# A minibinder for the DDE Tnp4 domain-containing protein

The target is the DDE Tnp4 domain-containing protein from Bilateria.

Target sequence: MRFQFPCLTSIIDCFEIRIEHPKKLKAHAKTYSNYKKWTTAKYLIACHPSGGITFLSKGWGGRASDVHIVRQSGFLSSSYHQPGDQILADRGFTLGEDFAVLGTHLIMPAFTRGRKQLPGKDVEESRVKSNIRIHIVIGVLKGRFHILDGPIPMRLVKSQMDERQHRQEATIDKIVHVCAALVNMPSSVV

Starting minibinder: MSVFDLEELFTFRSPDIDSLISTARSMIAFLREFIRDSDDPEYREDMEEIIRQLENAVRRLRRQR

Predicted structure:
Amino acid sequence: MRFQFPCLTSIIDCFEIRIEHPKKLKAHAKTYSNYKKWTTAKYLIACHPSGGITFLSKGWGGRASDVHIVRQSGFLSSSYHQPGDQILADRGFTLGEDFAVLGTHLIMPAFTRGRKQLPGKDVEESRVKSNIRIHIVIGVLKGRFHILDGPIPMRLVKSQMDERQHRQEATIDKIVHVCAALVNMPSSVV
Amino acid sequence: MSVFDLEELFTFRSPDIDSLISTARSMIAFLREFIRDSDDPEYREDMEEIIRQLENAVRRLRRQR
């Protein structure tokens, strides 16, 4: 029984929290998620296969792609990775070159459209097993904290700050980070 | 400078008991100040729930020192 990904350090995914519908059409368009069929705030989250949450982004409008959020959230900073690290992501995280620049390796499901380079059975089973971890983490986060069910009132979504700084300080972002920290606390404490 | 530094919440690689207590207390202070500035009762209850969980965490952490 051997890990197929011995250098796996991050398993990543995005999750969404429903927000009150913005009144302004531009804000509504930026936050509307076709997947959720509602306006949302979207977060990039990472976990370690043996540990808890290791990264959580600020909120992005629900229209933002997973690729956009990874590129703009700070997750590609060298401070979060070491050469040789493996990162596991679901389909749609087409960031292979971005991670290669860091000396890391992105693991994703194989292409299915006419491609014949499928991974071996053991590798695919290990990938699926590892990827379940981030879904469990998201499930625990949302299941434990009622406020994350939404819809979140716009006053918590909007920054109360100077325009030059405010998008880093949305109240809902602080609340989601608090919830994530509580999930990360040792089980003997929480 | 923010009273509430979210980057401290995600220094998960070396959390010790004293660091967790300090972080949790900072979060409690932030949320209490936010509640004082808000008169929305529907989200007041949700934030008080988070505060209660943080207070419980601090109490349990202190027992493990």
């Amino acid at each position: 029984m051997r890990f197929q990904f011995p250098c796996l350090t991050s398993i990543i995914d995005c999750f969404e929290i429903r927000i009150e519908h913005p009144k302004k059409l531009k804000a509504h368009a930026k936050t509307y998620s076709n997947y959720k069929k509602w306006t949302t705030a979207k977060y990039l989250i990472a976990c370690h296969p043996s540990g808890g949450i290791t990264f959580l982004s600020k909120g992005w409008g629900g229209r933002a792609s997973d690729v956009h959020i990874v590129r703009q959230s700070g997750f590609l900073s060298s401070s979060y990775h070491q050469p040789g690290d493996q990162i596991l992501a679901d389909r749609g995280f087409t960031l292979g070159e971005d991670f290669a620049v860091l000396g890391t390796h992105l693991i994703m499901p194989a292409f299915t459209r006419g491609r014949k380079q499928l991974p071996g059975k053991d590798v695919e089973e290990s990938r699926v097993k590892s990827n379940i971890r981030i879904h469990i983490v998201i499930g625990v986060l949302k299941g434990r904290f009622h406020i994350l069910d939404g819809p979140i009132p716009m006053r918590l979504v909007k920054s109360q700050m100077d325009e030059r700084q405010h998008r880093q300080e949305a109240t809902i972002d602080k609340i989601v980070h608090v919830c994530a920290a509580l999930v990360n606390m040792p089980s003997s404490v929480v | 400078m923010s009273v509430f530094d979210l980057e401290e919440l995600f220094t998960f690689r070396s959390p010790d008991i004293d660091s967790l207590i300090s972080t949790a207390r900072s979060m409690i202070a932030f949320l209490r100040e936010f509640i004082r500035d808000s008169d929305d009762p529907e989200y007041r209850e949700d934030m008080e729930e988070i505060i209660r969980q943080l207070e419980n965490a601090v109490r349990r952490l202190r027992r493990q020192r």

Structures and outcomes here are both computed, not measured, so read every effect on binding as a prediction drawn from modelled complexes.

## The faces of helix 3 and helix 2

Q: The first parent sequence, meaning the best design so far, is the starting one. On the binder's helix 3, D46Y replaces a small, negatively charged side chain with a large aromatic one. Does the ring help?

A: No, the modelled interaction gets weaker, and D46 stays. The model cannot place the binder on the target with any confidence, either before or after the mutation. There are no reliable contacts to compare, and the reason stays open.

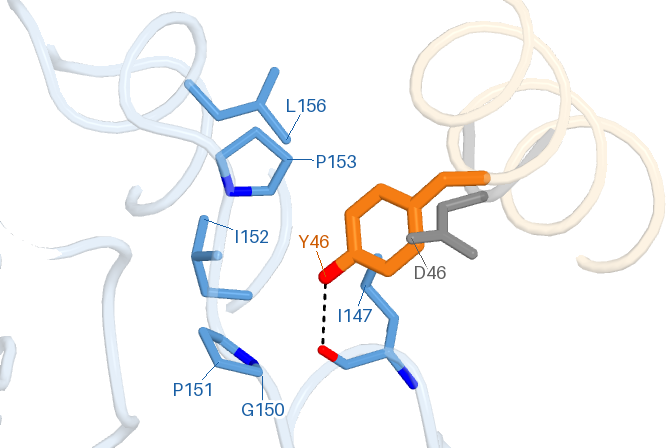
Close-up of D46Y, with the old side chain gray, the new one orange and the target's residues, including I147, P153 and L156, blue; the old binder is laid onto the new pose. Here and below, any dashes link polar atoms that lie close in one sampled model; the text follows the consensus of the predictions, so the two can differ.

Q: The next step moves to helix 2 of the binder. F30N trades a greasy aromatic ring for a small polar amide. What should that cost?

A: Almost nothing, it seems: the modelled interaction stays about level, and the parent sequence keeps F30. Placement is again unreliable with either residue, so this says little about what F30 would do in a well-docked complex.

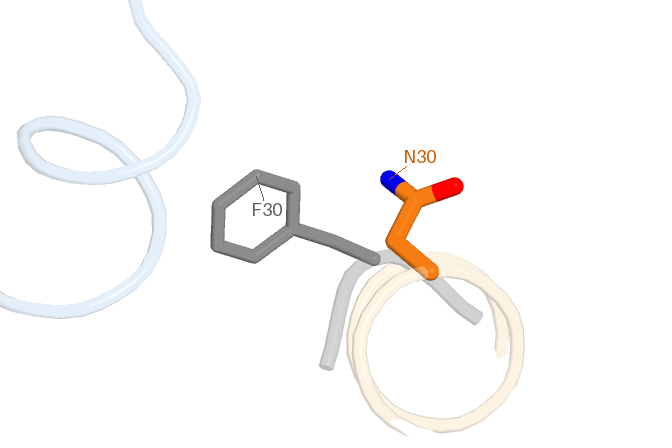
Close-up of F30N, the old binder laid onto the new pose, with no target residue close enough to be drawn.

## Helix 1 and the loop before helix 3

Q: Now two mutations arrive together. L9E puts a negative charge on helix 1 in place of an apolar side chain, and S38E puts another in the loop between helices 2 and 3. Can the binder use the extra charge?

A: The modelled interaction gets weaker, and neither mutation is kept. With no dependable pose on either side of the change, the contacts cannot explain the loss, and the pair does not show which mutation is responsible.

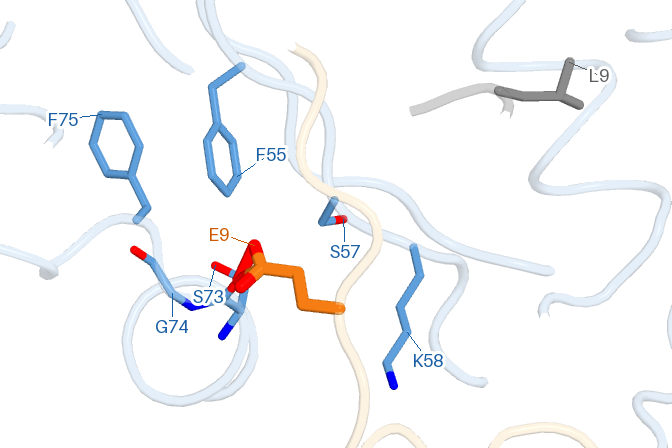
Close-up of L9E, the old binder laid onto the new pose, with target residues including F55, K58 and F75.

Q: What if polarity is shifted in both directions at once? L6T makes helix 1 more polar, while Q53I makes helix 3 more apolar.

A: This pair also weakens the modelled interaction, so L6 and Q53 remain. The binder is still not placed reliably, and the two effects cannot be separated.

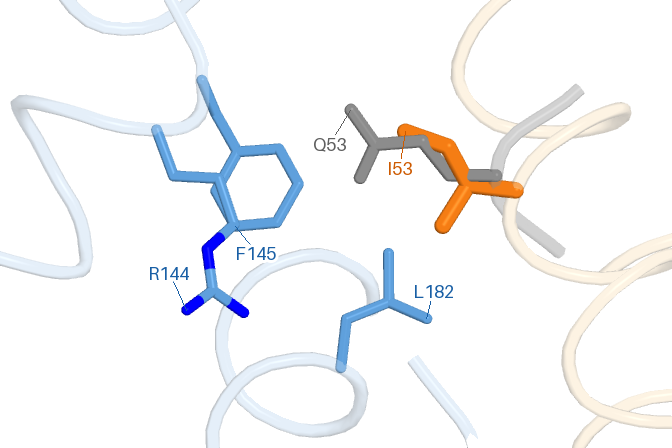
Close-up of Q53I, with target residues R144, F145 and L182.

Q: Position 9 on helix 1 comes up again, this time alone. If a negative charge came with a loss there, might the positive charge of L9K do better?

A: It does not; the modelled interaction gets weaker and L9 stays. The pose remains uncertain, but charge of either sign at position 9 has now accompanied a loss. A plausible inference is that this spot prefers an apolar side chain.

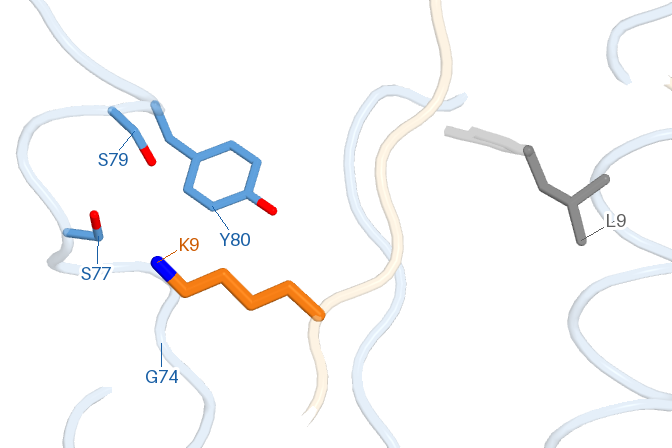
Close-up of L9K, the old binder laid onto the new pose, with target residues G74, S77, S79 and Y80.

## Helix 3 and its neighbouring loops

Q: Near the start of helix 3, Y43L swaps a bulky aromatic side chain carrying a hydroxyl for a smaller, purely apolar one. Is anything gained by giving up the ring?

A: A great deal: the modelled interaction gets far stronger, and L43 joins the parent sequence. The binder, previously without a reliable placement, now has contacts that can be read, with L43 resting against the target's I147 and L156. Since this mutation is alone, the gain belongs to it. The likely reason is that a compact apolar side chain suits these two apolar neighbours.

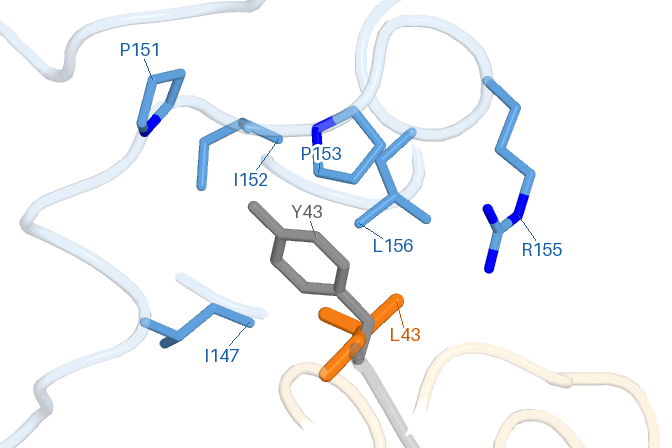
Close-up of Y43L, with target residues including I147, P153, R155 and L156.

Q: Three mutations come next. F12S removes an aromatic ring from the loop after helix 1, S38D adds a negative charge in the loop before helix 3, and R60Y exchanges a positive charge for an aromatic ring late in helix 3. What does the set do?

A: The modelled interaction again gets far stronger, and all three are carried forward. S38 made only slight contact with the target's R155, whereas D38 forms a salt bridge with it. R60 lay against V189 and hydrogen-bonded to the backbone of V190; Y60 sits on M185 and P186 instead. Position 12 has no lasting contact either way. Opposite charges at R155 and an aromatic ring on an apolar patch may both contribute, but the set cannot divide the credit.

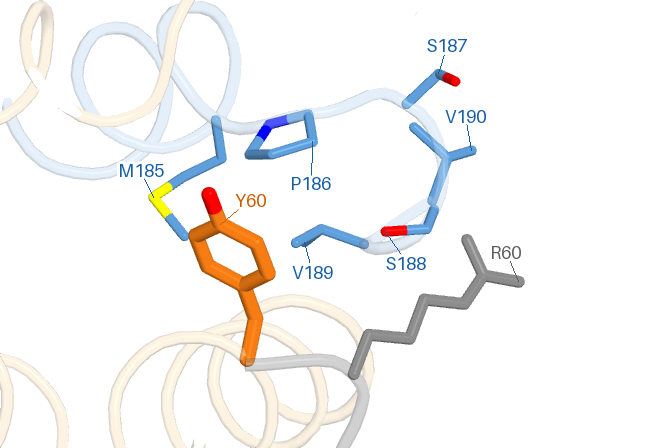
Close-up of R60Y, with target residues including M185, P186, V189 and V190.

## The end of helix 1

Q: In the loop just after helix 1, T11Q lengthens a polar side chain. Is the extra reach useful?

A: It makes little difference: the modelled interaction stays about level, and T11 is retained. T11 has no stable target contact, and Q11 manages only a glancing one with Y80. So slight a contact would not be expected to change much.

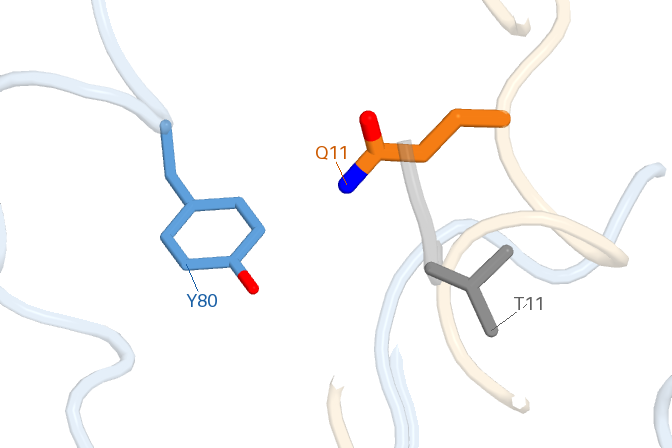
Close-up of T11Q, the old binder laid onto the new pose, with target residue Y80.

Q: Next to it, at the end of helix 1, L9V trims an apolar side chain and F10N replaces an aromatic ring with a small amide. Can this end of the helix become smaller and more polar?

A: Not without a price here: the modelled interaction gets weaker, and both original residues stay. L9 loses its contact with A181. F10 had lain across I53, T54, F55, L56, H177 and A180, while N10 just grazes T54. The loss of the broad aromatic surface is the likelier cause, though the pair does not prove it.

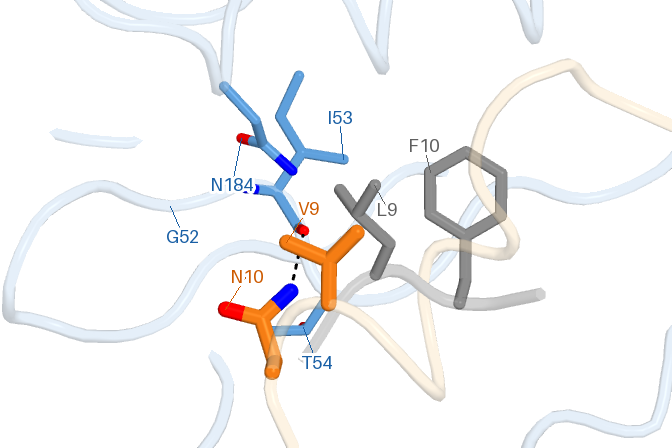
Close-up of F10N and L9V, the old binder laid onto the new pose, with target residues G52, I53, T54 and N184.

## The length of helix 3

Q: Position 46 returns, now in a docked complex. D46L replaces its charge with an apolar side chain, while D5E, before helix 1, only lengthens an acid. Is the charge at 46 needed?

A: Apparently not much, as the modelled interaction stays about level; the parent sequence still keeps D5 and D46. D46 hydrogen-bonds to H146 and to the backbone of I147, and lies against both residues. L46 gives up the hydrogen bonds but keeps the packing. Apolar contact may offset the lost polar ones. Position 5 has no stable contact in either version.

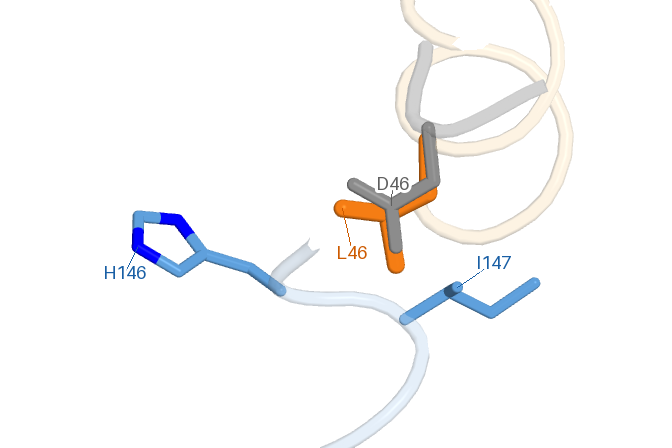
Close-up of D46L, with target residues H146 and I147.

Q: Further along helix 3, M47W installs a much larger aromatic side chain, and Q53V replaces a polar side chain with a smaller apolar one. Does more apolar character strengthen the middle of the helix?

A: Far from it: the modelled interaction gets much weaker, and M47 and Q53 stay. M47 had packed against L156, and Q53 against F145, L182 and V190. With both changed, the reliable placement is gone. The bulk of W47 may not fit, but the paired change leaves that unsettled.

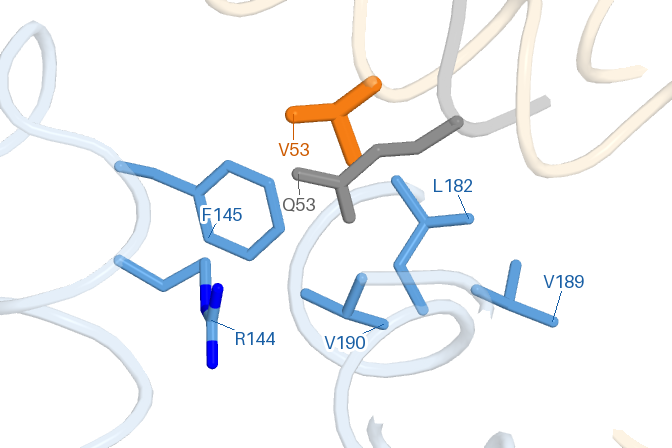
Close-up of Q53V, with target residues including R144, F145, L182 and V190.

Q: Two further aromatic rings are tried, A24F on helix 2 and E49F on helix 3. The first enlarges a small apolar residue, and the second removes a negative charge. Are these better places for bulk?

A: Yes, the modelled interaction gets stronger, and both mutations enter the parent sequence. Neither A24 nor E49 had a stable contact; F24 now lies on A181 and F49 on F145. M27 and L31 also reach I175, although N56 loses its hydrogen bond to the backbone of V189. The added apolar surface probably helps, with the share of each ring unknown.

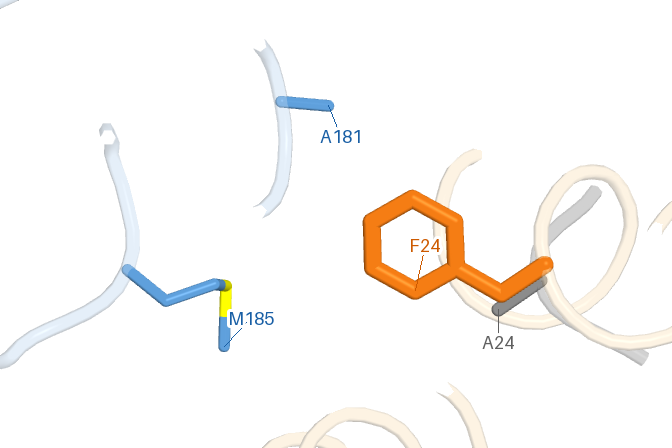
Close-up of A24F, with target residues A181 and M185.

## Helix 1 and helix 3 together

Q: With F24 and F49 in place, L9V and F10N are tried again, joined by T11Q. Does the end of helix 1 matter as much as before?

A: Seemingly less: the modelled interaction is about level, and L9, F10 and T11 remain. V9 moves from A181 to N184. F10's wide contact, from I53 to A181, shrinks to light touches on I53 and N184, and Q11 adds nothing stable. Perhaps the apolar contacts elsewhere now make the loss easier to bear.

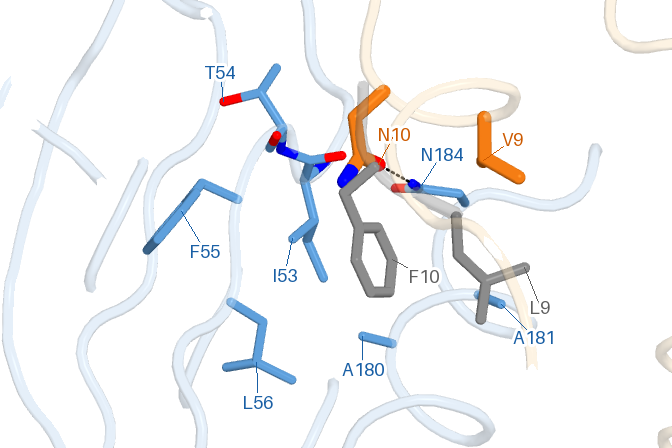
Close-up of F10N and L9V, with target residues including I53, L56, A181 and N184.

Q: On helix 3, L54K places a long, positively charged side chain where an apolar one sat. Could it simply bend away?

A: The prediction says otherwise: the modelled interaction gets far weaker, and L54 stays. L54 packs against L182, and with K54 the binder loses its reliable placement. This mutation is alone, so the loss is its own. A charge beside an apolar leucine is a likely reason.

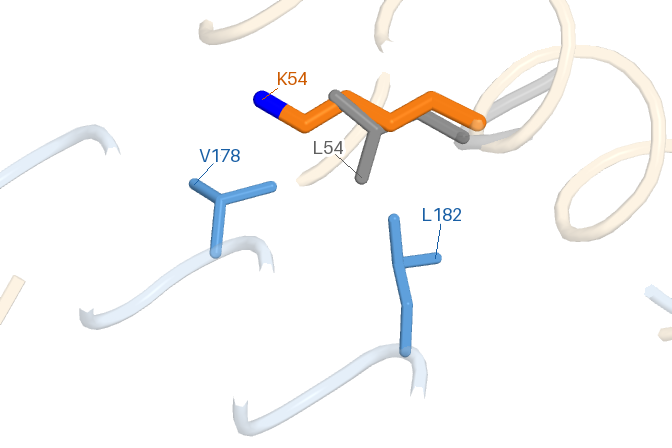
Close-up of L54K, with target residues V178 and L182.

Q: Finally, L9V and F10N are repeated without T11Q. Does leaving position 11 alone change the answer?

A: It does not: the modelled interaction again stays about level, and the parent sequence is unchanged. V9 touches A181 and N184, while N10 keeps only N184 from a once broad contact. The binder also settles differently, and L6 loses K174 and H177. The contacts alone would suggest a loss, so they do not fully explain the level result.

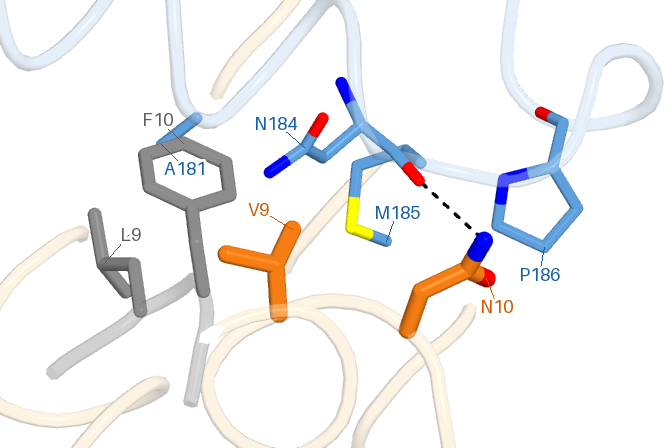
Close-up of F10N and L9V, the old binder laid onto the new pose, with target residues A181, N184, M185 and P186.

## The whole interface

The best design overall is therefore the parent sequence carrying Y43L, F12S, S38D, R60Y, A24F and E49F. Its modelled interaction is far stronger than the starting design's, and its pose is now a confident one.

Final design: MSVFDLEELFTSRSPDIDSLISTFRSMIAFLREFIRDDDDPELREDMEFIIRQLENAVRYLRRQR

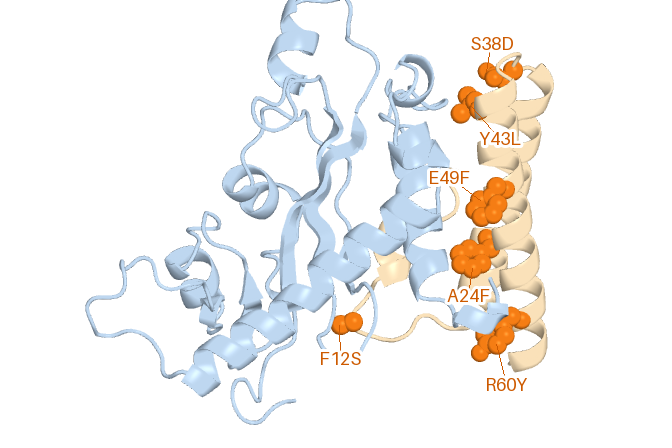
The whole final complex, with the target pale blue, the binder pale orange and the side chains that differ from the start shown as orange spheres.

## What this target wants from a binder

The predictions favor an apolar helix 3. The clearest evidence comes from single mutations: leucine at 43, against I147 and L156, and leucine at 54, against L182, where lysine is to be avoided. M47 and Q53 are best left alone, since changing them together is costly, though which one matters more is unknown.

Aromatic side chains look useful at 24, 49 and 60, facing A181, F145 and the M185, P186 and V189 patch, but each arrived with other mutations. The same doubt covers D38: an acid suits R155, yet S38E came with a loss, alongside L9E and before the binder was reliably placed.

On helix 1, position 9 is best kept apolar and uncharged. F10 offers broad contact, but its loss together with L9V hurt only before F24 and F49 were present. At 46, leucine roughly matches aspartate, while tyrosine did worse in the unplaced starting design. Position 11 appears to matter little.